# Nanobody substitutions against a Micromonospora DUF5753 domain-containing protein

Target: MLREATMLRWYEHGWVPGLLQTEAYVRAVYACNDRISTEEAERRVVRRLEQQRVLDGENLSLLVATLDESVLRRPIGGPKVMREQVLHLANLAAEHPRVRLHVVPSSAGAYAGLDGPFIIARVTGGEEVVYLDNQLLGQVVARETDIAEVRDVWEAILGEALAPQQSIDKLMEVAETWI

Starting nanobody, numbered sequentially: QVQLQESGGGLVQAGGSLRLSCAASERSLLIDEEGWFRQGPGKEREFAAAISTYDGITYYADSVKGRFTISRDNDKNTVYLQMNSLKPDDTAVYYCAAEFFDFFGFTSDDGEPDYWGQGTQVTVSS

Folding the sequences together gives this model.
């Protein structure tokens, strides 16, 4: 269960991570999915916002998110939605004791993260699992050799990312470009 | 890999009750929702009931509201479906299903669970 996560390492290159999304951004995300009904979309919006309470729980000690700069520049929901979303990220990074953000700048060029997003979840007791998403089916990776490979990718991504304060500065700069 | 195993199916007279169980082979830390789908003779598979693993909120199809109750035992990794006031139209293969957290911004295969059990037959005689 998500409440049992003690640490999350979250890489994204397409979307703002679901735990860090504003309501307006969440609604814009589900509005583009025409394979679900309006009622189902509303249910998913509510559930995603409720799941964000894990950030307020006592079990999670740290969420580290690495975001490709393109995540911050994709006009999901329009300029007002994106400005609010990017400012929300900057505020979380600056004020939330258990959230750390790293931006991978466009100047990094080609790097290991471009192959796809992932989450490394650590749980009570120290066990780790990796979650991969794809166009057809989410995958849970529990084999230690595969998990170790994803940890190596995480370290490579961090090597290309800005430091935490530089990332906050970048978030503020990008927010000003919206509108 | 999480495996789901249903049990508790069988034959029951109309107005009767059954309790279905779905045991998971291991705790999955990324399962967001667990539930039941059913497929009647000559029909499409349809949603019956679900329970959130995060907050325990339950959801029911209109056709089963007030008659079915879903619950979860977290210690046993087991989900239950209590089916009361059964009707012949409730005759179906009942499938346990589980869905991952929607951690990413867009899920292109939304509307389908990620894991399925093999199903258990429930037959309601008139």
């Amino acid at each position: 269960m998500l409440r049992e996560a003690t640490m999350l390492r979250w890489y994204e290159h397409g979307w703002v991570p679901g735990l860090l999304q504003t309501e307006a951004y969440v609604r814009a995300v589900y509005a583009c999915n025409d394979r679900i009904s309006t009622e189902e979309a509303e249910r998913r919006v509510v559930r995603r916002l409720e799941q964000q309470r894990v950030l307020d729980g006592e079990n999670l000690s740290l969420l580290v998110a690495t975001l490709d700069e393109s995540v911050l520049r994709r006009p999901i929901g329009g300029p007002k939605v994106m400005r609010e979303q990017v400012l929300h990220l900057a505020n979380l990074a600056a004020e939330h004791p258990r959230v750390r953000l790293h931006v991978v700048p466009s100047s990094a060029g080609a790097y290991a993260g471009l192959d796809g997003p992932f989450i490394i979840a650590r749980v009570t007791g120290g066990e780790e699992v990796v979650y991969l998403d794809n166009q057809l089916l989410g995958q849970v990776v529990a084999r230690e050799t595969d998990i170790a490979e994803v940890r190596d990718v995480w370290e490579a991504i961090l090597g290309e990312a800005l430091a935490p304060q530089q990332s906050i500065d970048k978030l503020m700069e990008v927010a000003e470009t919206w509108i | 890999q999480v495996q789901l195993q249903e049990s508790g199916g069988g034959l029951v007279q109309a107005g009767g009750s059954l309790r279905l169980s779905c045991a998971a082979s291991e705790r999955s830390l990324l399962i967001d929702e667990e539930g039941w789908f059913r497929q009647g003779p000559g029909k499409e598979r349809e949603f019956a009931a679900a329970i959130s693993t995060y907050d325990g909120i339950t959801y029911y199809a209109d056709s089963v509201k007030g008659r079915f109750t879903i619950s979860r035992d977290n210690d046993k990794n087991t989900v239950y479906l209590q089916m009361n006031s059964l009707k012949p139209d409730d005759t179906a293969v009942y499938y346990c299903a589980a869905e991952f957290f929607d951690f990413f911004g867009f899920t292109s295969d939304d509307g389908e669970p990620d894991y399925w059990g093999q199903g258990t037959q429930v037959t309601v005689s008139s």

All structures and binding effects here are computed, not measured.

## p.Ser28Ala/p.Tyr54Gln

Binder Ser28 grazes target Met1, while Tyr54 rests on target Arg3 and hydrogen-bonds to it through the backbone. What do alanine and glutamine change?

Prediction: The pair is tolerated, and the starting sequence remains the working design. Gln54 loses the packing but keeps the backbone bond, suggesting the ring is dispensable.

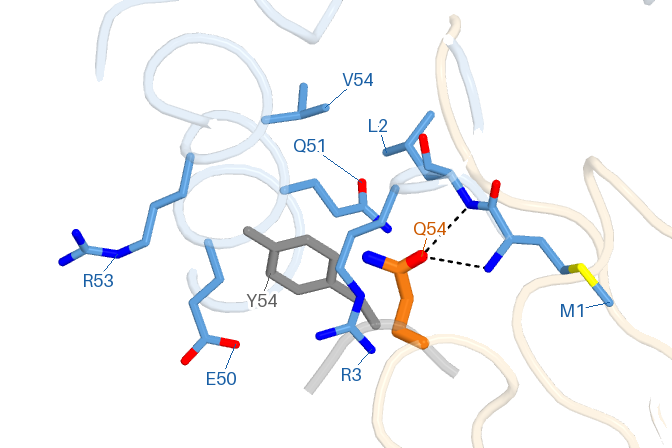
Binder p.Tyr54Gln near target Arg3, with the old side chain gray, the new orange and target residues blue. Each close-up shows one of several predicted models, with close polar atoms joined by dashes; a bond that most other predictions lack is treated as absent in the text.

## p.Ile57Phe/p.Phe100Asp/p.Asp102Tyr/p.Gly105Ile

Binder Phe100 lies against target Tyr131, Gly138 and Val140, and Asp102 bonds to target Tyr30 and Arg48. Ile57 and Gly105 make only glancing contact. How does this mutant fare?

Prediction: It is expected to bind more weakly, with no reliable placement on the target. Charging a hydrophobic contact and removing a salt bridge are both plausible causes.

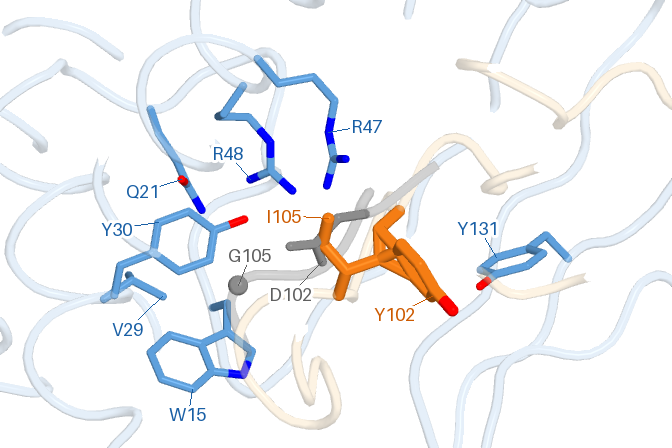
Binder p.Asp102Tyr/p.Gly105Ile near target Trp15, Tyr30 and Arg48.

## p.Thr53Asn/p.Phe104Met

Binder Thr53 touches target Met1, and Phe104 covers a patch including target Pro117, Phe118, Ile119 and Tyr131. What follows from replacing both?

Prediction: The modelled interface deteriorates. Without a dependable bound structure, neither substitution can be singled out.

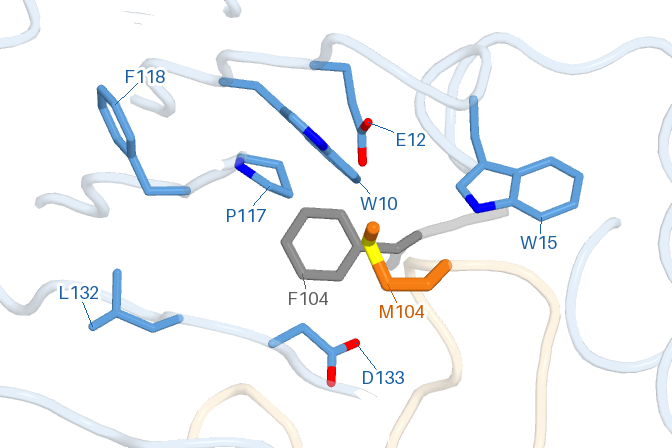
Binder p.Phe104Met near target Pro117, Phe118 and Asp133.

## p.Tyr54Arg/p.Asp102Arg/p.Phe103Asp/p.Asp109Glu

Binder Tyr54 meets target Arg3, Asp102 pairs with target Arg48, and Phe103 nestles among target Leu2, Trp10, Ile119 and Tyr131. Asp109 has no steady partner. What does redistributing charge do?

Prediction: The set is damaging, leaving the binding position uncertain. The new arginines may repel the target's, and aspartate probably suits the hydrophobic pocket poorly.

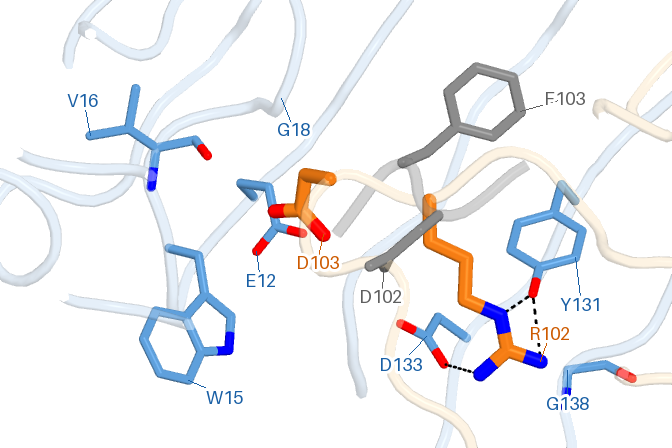
Binder p.Phe103Asp/p.Asp102Arg near target Glu12, Trp15 and Tyr131.

## p.Ser28Pro/p.Ile57Phe

Binder Ser28 and Ile57 only brush target Met1 and Glu50, respectively. Do these positions matter?

Prediction: Weaker binding is expected, and no convincing complex emerges. The old contacts do not explain this, though proline might distort the first binding loop, CDR1.

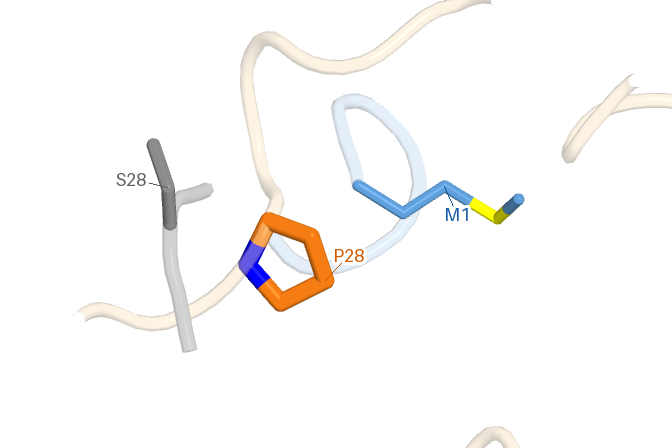
Binder p.Ser28Pro beside target Met1.

## p.Ser28Tyr/p.Leu29Ile/p.Tyr54Arg/p.Asp55Thr

Binder Ser28 skims target Met1, and Leu29 forms backbone bonds with target Met1 and Leu2. Tyr54 contacts target Arg3, while Asp55 sits near the like-charged target Glu50. What is the net effect?

Prediction: The modelled interface deteriorates, again without a trustworthy placement, so the working design is still the original. Repulsion between binder Arg54 and target Arg3 may contribute.

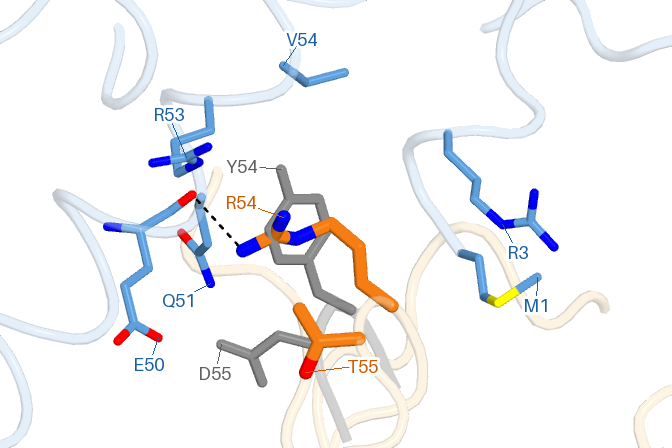
Binder p.Tyr54Arg/p.Asp55Thr near target Arg3 and Glu50.

## p.Leu30Phe/p.Tyr54Asp/p.Phe106Arg/p.Thr107Phe

Binder Leu30 touches target Tyr131 and Val140, and Tyr54 meets target Arg3. Phe106 leans on target Trp15, Cys32 and Asn33, while Thr107 grazes target Asp133. How do these replacements compare?

Prediction: This mutant is predicted to bind more tightly and becomes the working design. Binder Phe30 additionally reaches target Ala121, Val129 and Val130. Asp54 and Arg106 form salt bridges with target Arg3 and Asp133, respectively, and Phe107 takes over target Trp15 and Cys32. Complementary charge and broader packing probably share the credit.

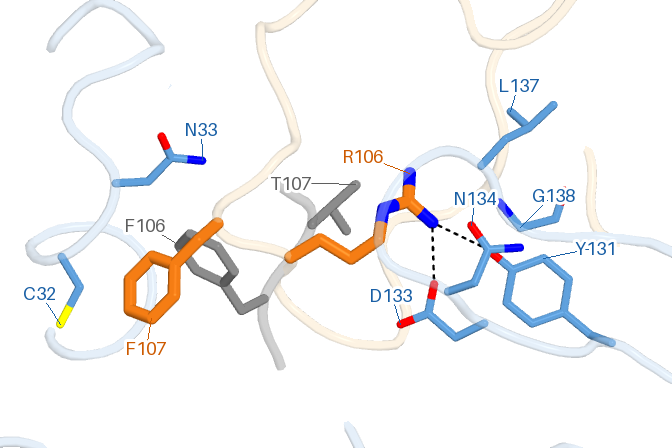
Binder p.Phe106Arg/p.Thr107Phe near target Cys32, Tyr131 and Asp133.

## p.Phe104His/p.Gly105Ala

Binder Phe104 spans the patch around target Ile119 and Tyr131, and Gly105 lightly touches target Trp15, Val29 and Arg48. What happens with histidine and alanine?

Prediction: The modelled interface is about as good, and the working design stays. His104 makes no lasting contact, while Ala105 resembles the glycine. New contacts from binder Arg27 and Asp32 may compensate.

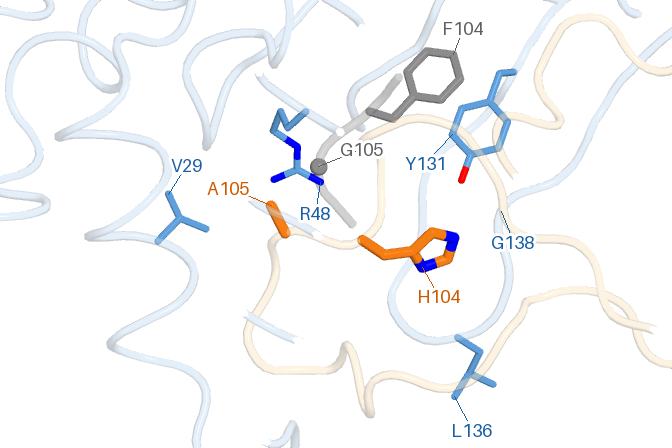
Binder p.Phe104His/p.Gly105Ala near target Val29, Arg48 and Tyr131, with the old binder overlaid on the new pose.

## p.Phe104Asn/p.Ser108Tyr

Binder Phe104 occupies that same patch, and Ser108 hydrogen-bonds to target Arg35 and the backbone of target Gln135. Where do asparagine and tyrosine lead?

Prediction: Both are tolerated together but not adopted. Tyr108 keeps only the bond to target Arg35. Asn104 bonds to target Glu12, Gly18 and Arg48, so polar contacts may offset the lost packing.

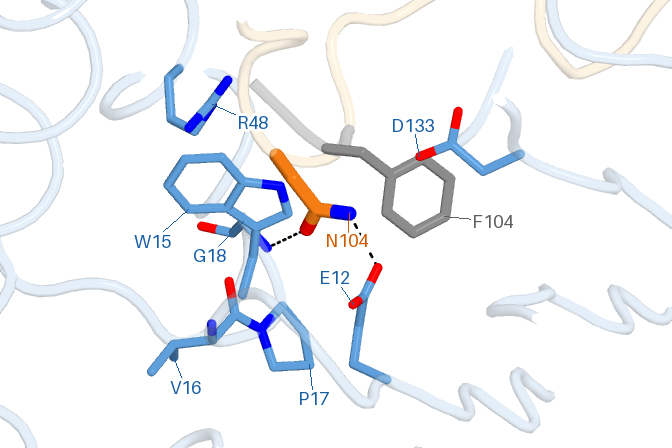
Binder p.Phe104Asn near target Glu12, Gly18 and Arg48.

## p.Leu29Val/p.Gly105Asn

Binder Leu29 contacts target Leu2, Glu4, Val123 and Val129, whereas Gly105 hardly engages target Trp15, Val29 and Arg48. What comes of shrinking one and enlarging the other?

Prediction: The modelled interface improves, and both substitutions carry forward. Binder Val29 adds a backbone bond to target Met1 and touches target Ala5. Asn105 settles against target Trp15 and Val29 and hydrogen-bonds to target Arg48, apparently filling unused space.

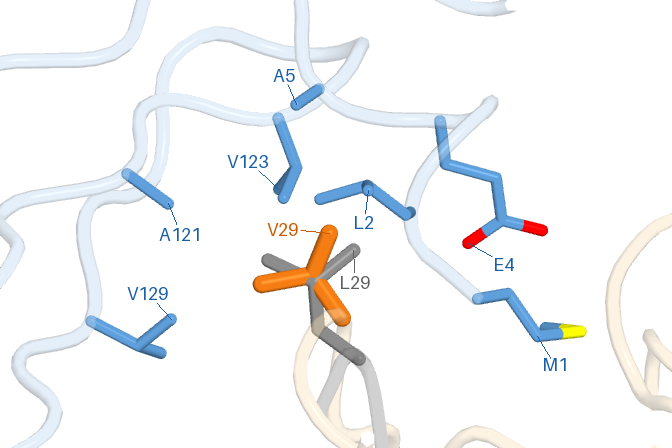
Binder p.Leu29Val near target Met1, Leu2, Ala5 and Val123.

## p.Glu26Gln/p.Glu33Pro/p.Phe100Val/p.Phe104Leu

Binder Glu26 grazes target Val140 and Ala142, and Glu33 pairs with target Arg43 and Arg47. Phe100 and Phe104 both press on target Tyr131 and nearby residues. How does this combination behave?

Prediction: It is predicted to bind more weakly and is set aside. Pro33 forms no salt bridges, Val100 no longer reaches target Gly138 or Val140, and Leu104 loses target Asp133. These losses probably add up.

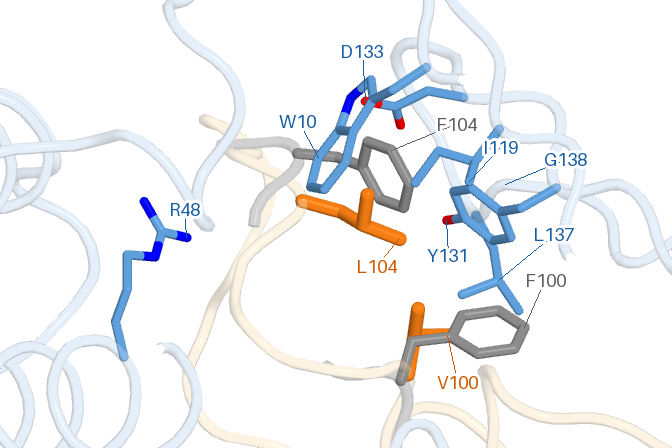
Binder p.Phe104Leu/p.Phe100Val near target Ile119, Tyr131 and Gly138.

## p.Phe100Leu/p.Phe101Met

Binder Phe100 covers target Tyr131, Gly138 and Val140, and Phe101 touches target Leu2 and Gln51. What if both rings go?

Prediction: The pair is advantageous and joins the working design. Leu100 retains all three partners, suggesting that reach matters more than aromaticity. Met101 keeps target Leu2 and gains a backbone bond to target Tyr131, perhaps because a flexible side chain lets the loop settle.

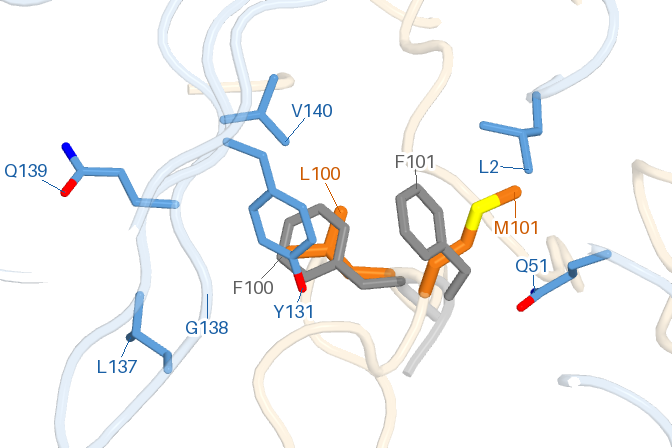
Binder p.Phe100Leu/p.Phe101Met near target Leu2, Tyr131 and Val140.

## p.Asp32Lys/p.Glu33Tyr/p.Leu100Phe/p.Phe103Met

Binder Asp32 and Glu33 both pair with target Arg47, Leu100 lies on target Tyr131, and Phe103 fills the pocket around target Trp10. What do four replacements do here?

Prediction: Much weaker binding is expected, so the mutant is dropped. Both salt bridges vanish, and Met103 loses target Gln51, Ile119 and Tyr131. Phe100 keeps leucine's partners, making the charge changes and underfilled pocket the likelier causes.

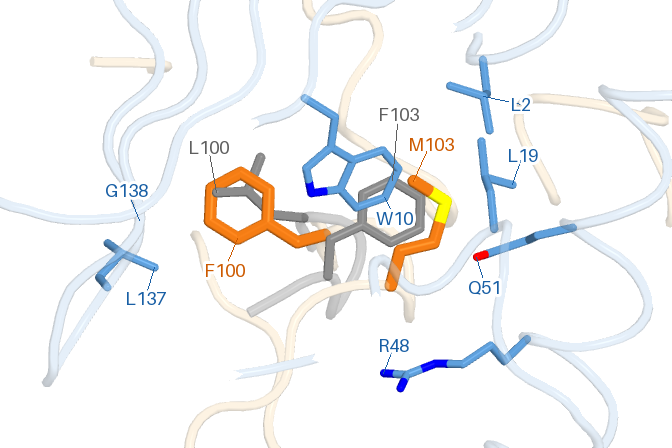
Binder p.Phe103Met/p.Leu100Phe near target Leu2, Trp10 and Gly138.

## p.Ser28Thr/p.Ile31Val/p.Ser52Thr/p.Ser108Thr

Binder Ser28 and Ser108 bond to the backbones of target Met1 and Gln135, respectively. Ile31 brushes target Met1, and Ser52 has no regular partner. Do conservative substitutions register?

Prediction: The modelled interface improves, and all four are kept. Those contacts persist, Thr52 gains target Arg47, and binder Arg27 forms a salt bridge with target Glu127. Branching near the backbone may steady the loops.

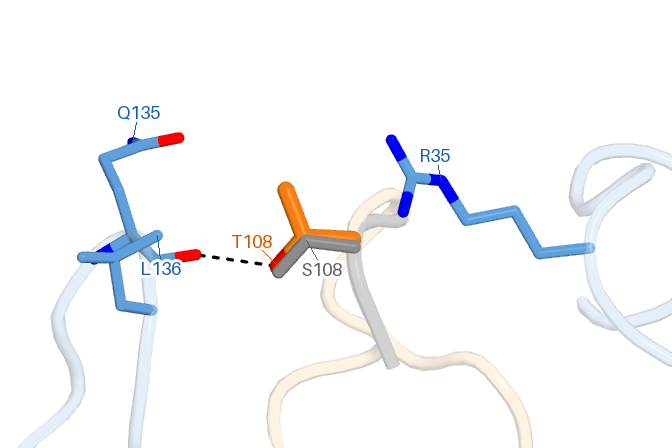
Binder p.Ser108Thr near target Arg35 and Gln135.

## p.Glu26Ile/p.Asn105Tyr

Binder Glu26 skims target Ala142, while Asn105 touches target Trp15 and Val29 and bonds to target Arg48. What does more hydrophobic surface do?

Prediction: Computed binding barely changes, and the working design stands. Ile26 rests on target Val140 and Ala142, and Tyr105 adds target Tyr30 but loses the hydrogen bond. Gains and losses seem to cancel.

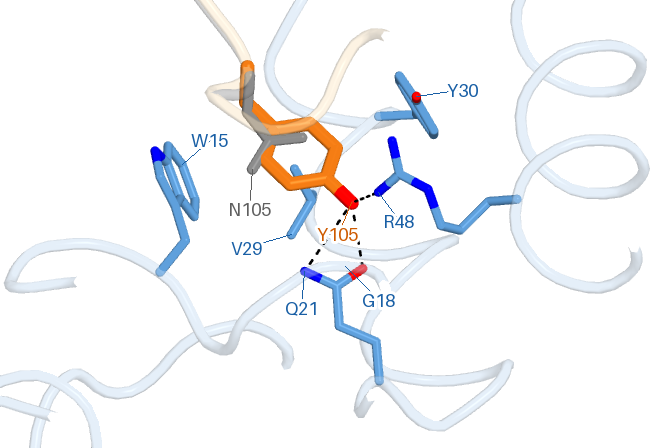
Binder p.Asn105Tyr near target Trp15, Val29, Tyr30 and Arg48.

## p.Asp32Gly/p.Phe104His/p.Asn105Trp/p.Asp109Asn

Binder Asp32 and Asp109 pair with target Arg47 and Arg44, respectively. Phe104 covers target Pro117 through Ile119, and Asn105 bonds to target Arg48. How does this set fare?

Prediction: It is damaging and is not retained. His104 bonds to target Glu12 and Asp133, and Trp105 reaches target Cys32 and Asn33, but all three arginine interactions disappear. Since histidine was tolerated earlier, those losses seem the likelier explanation.

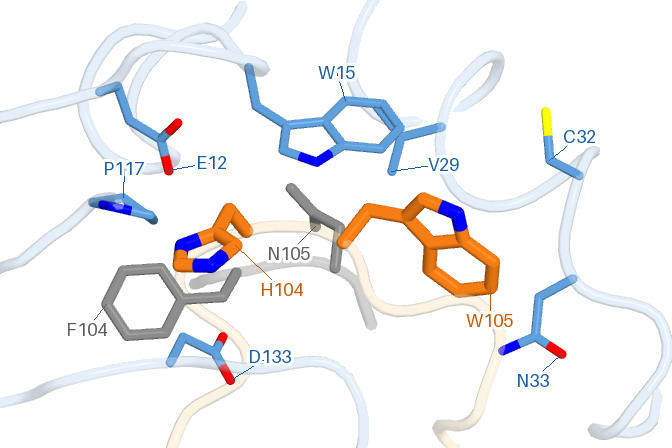
Binder p.Phe104His/p.Asn105Trp near target Glu12, Trp15, Cys32 and Asp133.

## p.Thr53Leu/p.Phe107Tyr

Binder Thr53 touches target Met1, and Phe107 lies against target Trp15 and Cys32. What do leucine and tyrosine bring?

Prediction: The mutant is expected to bind more tightly and becomes the working design. Leu53 stays on target Met1, while Tyr107 shifts to target Asn33 and Arg35 and hydrogen-bonds to target Asp34. Its hydroxyl plausibly suits this polar loop.

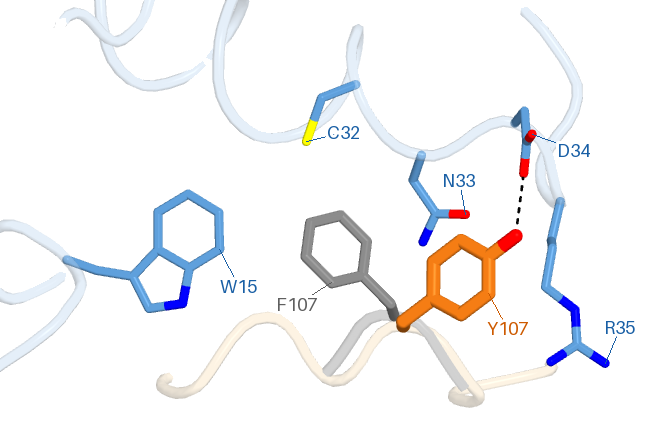
Binder p.Phe107Tyr near target Asn33, Asp34 and Arg35.

## What the target wants from a binder

This last mutant is the best overall, with a confidently modelled interface and far tighter predicted binding than the start.

Final nanobody: QVQLQESGGGLVQAGGSLRLSCAASERTVFVDEEGWFRQGPGKEREFAAAITLDDGITYYADSVKGRFTISRDNDKNTVYLQMNSLKPDDTAVYYCAAELMDFFNRYTDDGEPDYWGQGTQVTVSS

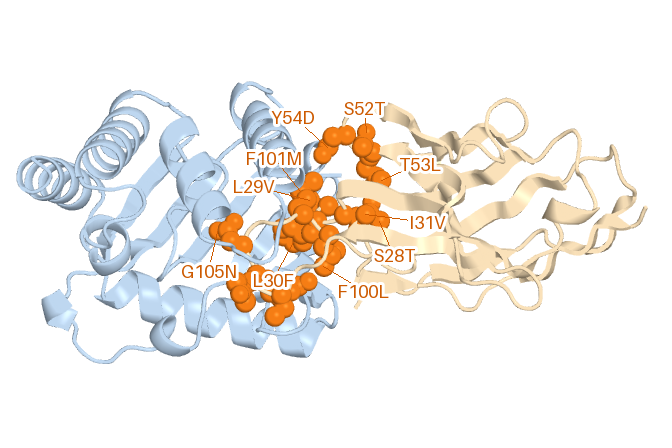
The final complex, with the target pale blue, the binder pale orange and side chains differing from the start as orange spheres.

The predictions favor a hydrophobic core around target Ile119 and Tyr131, supplied by binder Phe30, Leu100, Met101 and Phe103. Phe104 extends it, although histidine and asparagine can be tolerated there. Binder residues 28, 29 and 31 hold the target's N-terminus through backbone bonds, with Leu53 alongside.

Around that core, they favor acidic binder residues at 32 and 102, facing target Arg47 and Arg48, and at 54, beside target Arg3. Binder Arg27 and Arg106 complement target acids, while Asn105, Tyr107 and Thr108 add hydrogen bonds.

They disfavor positive charge facing the target's arginines, removing the acids that pair with them, aspartate in the core, and smaller replacements for Phe103. Because every mutant combines substitutions, these preferences remain inferences.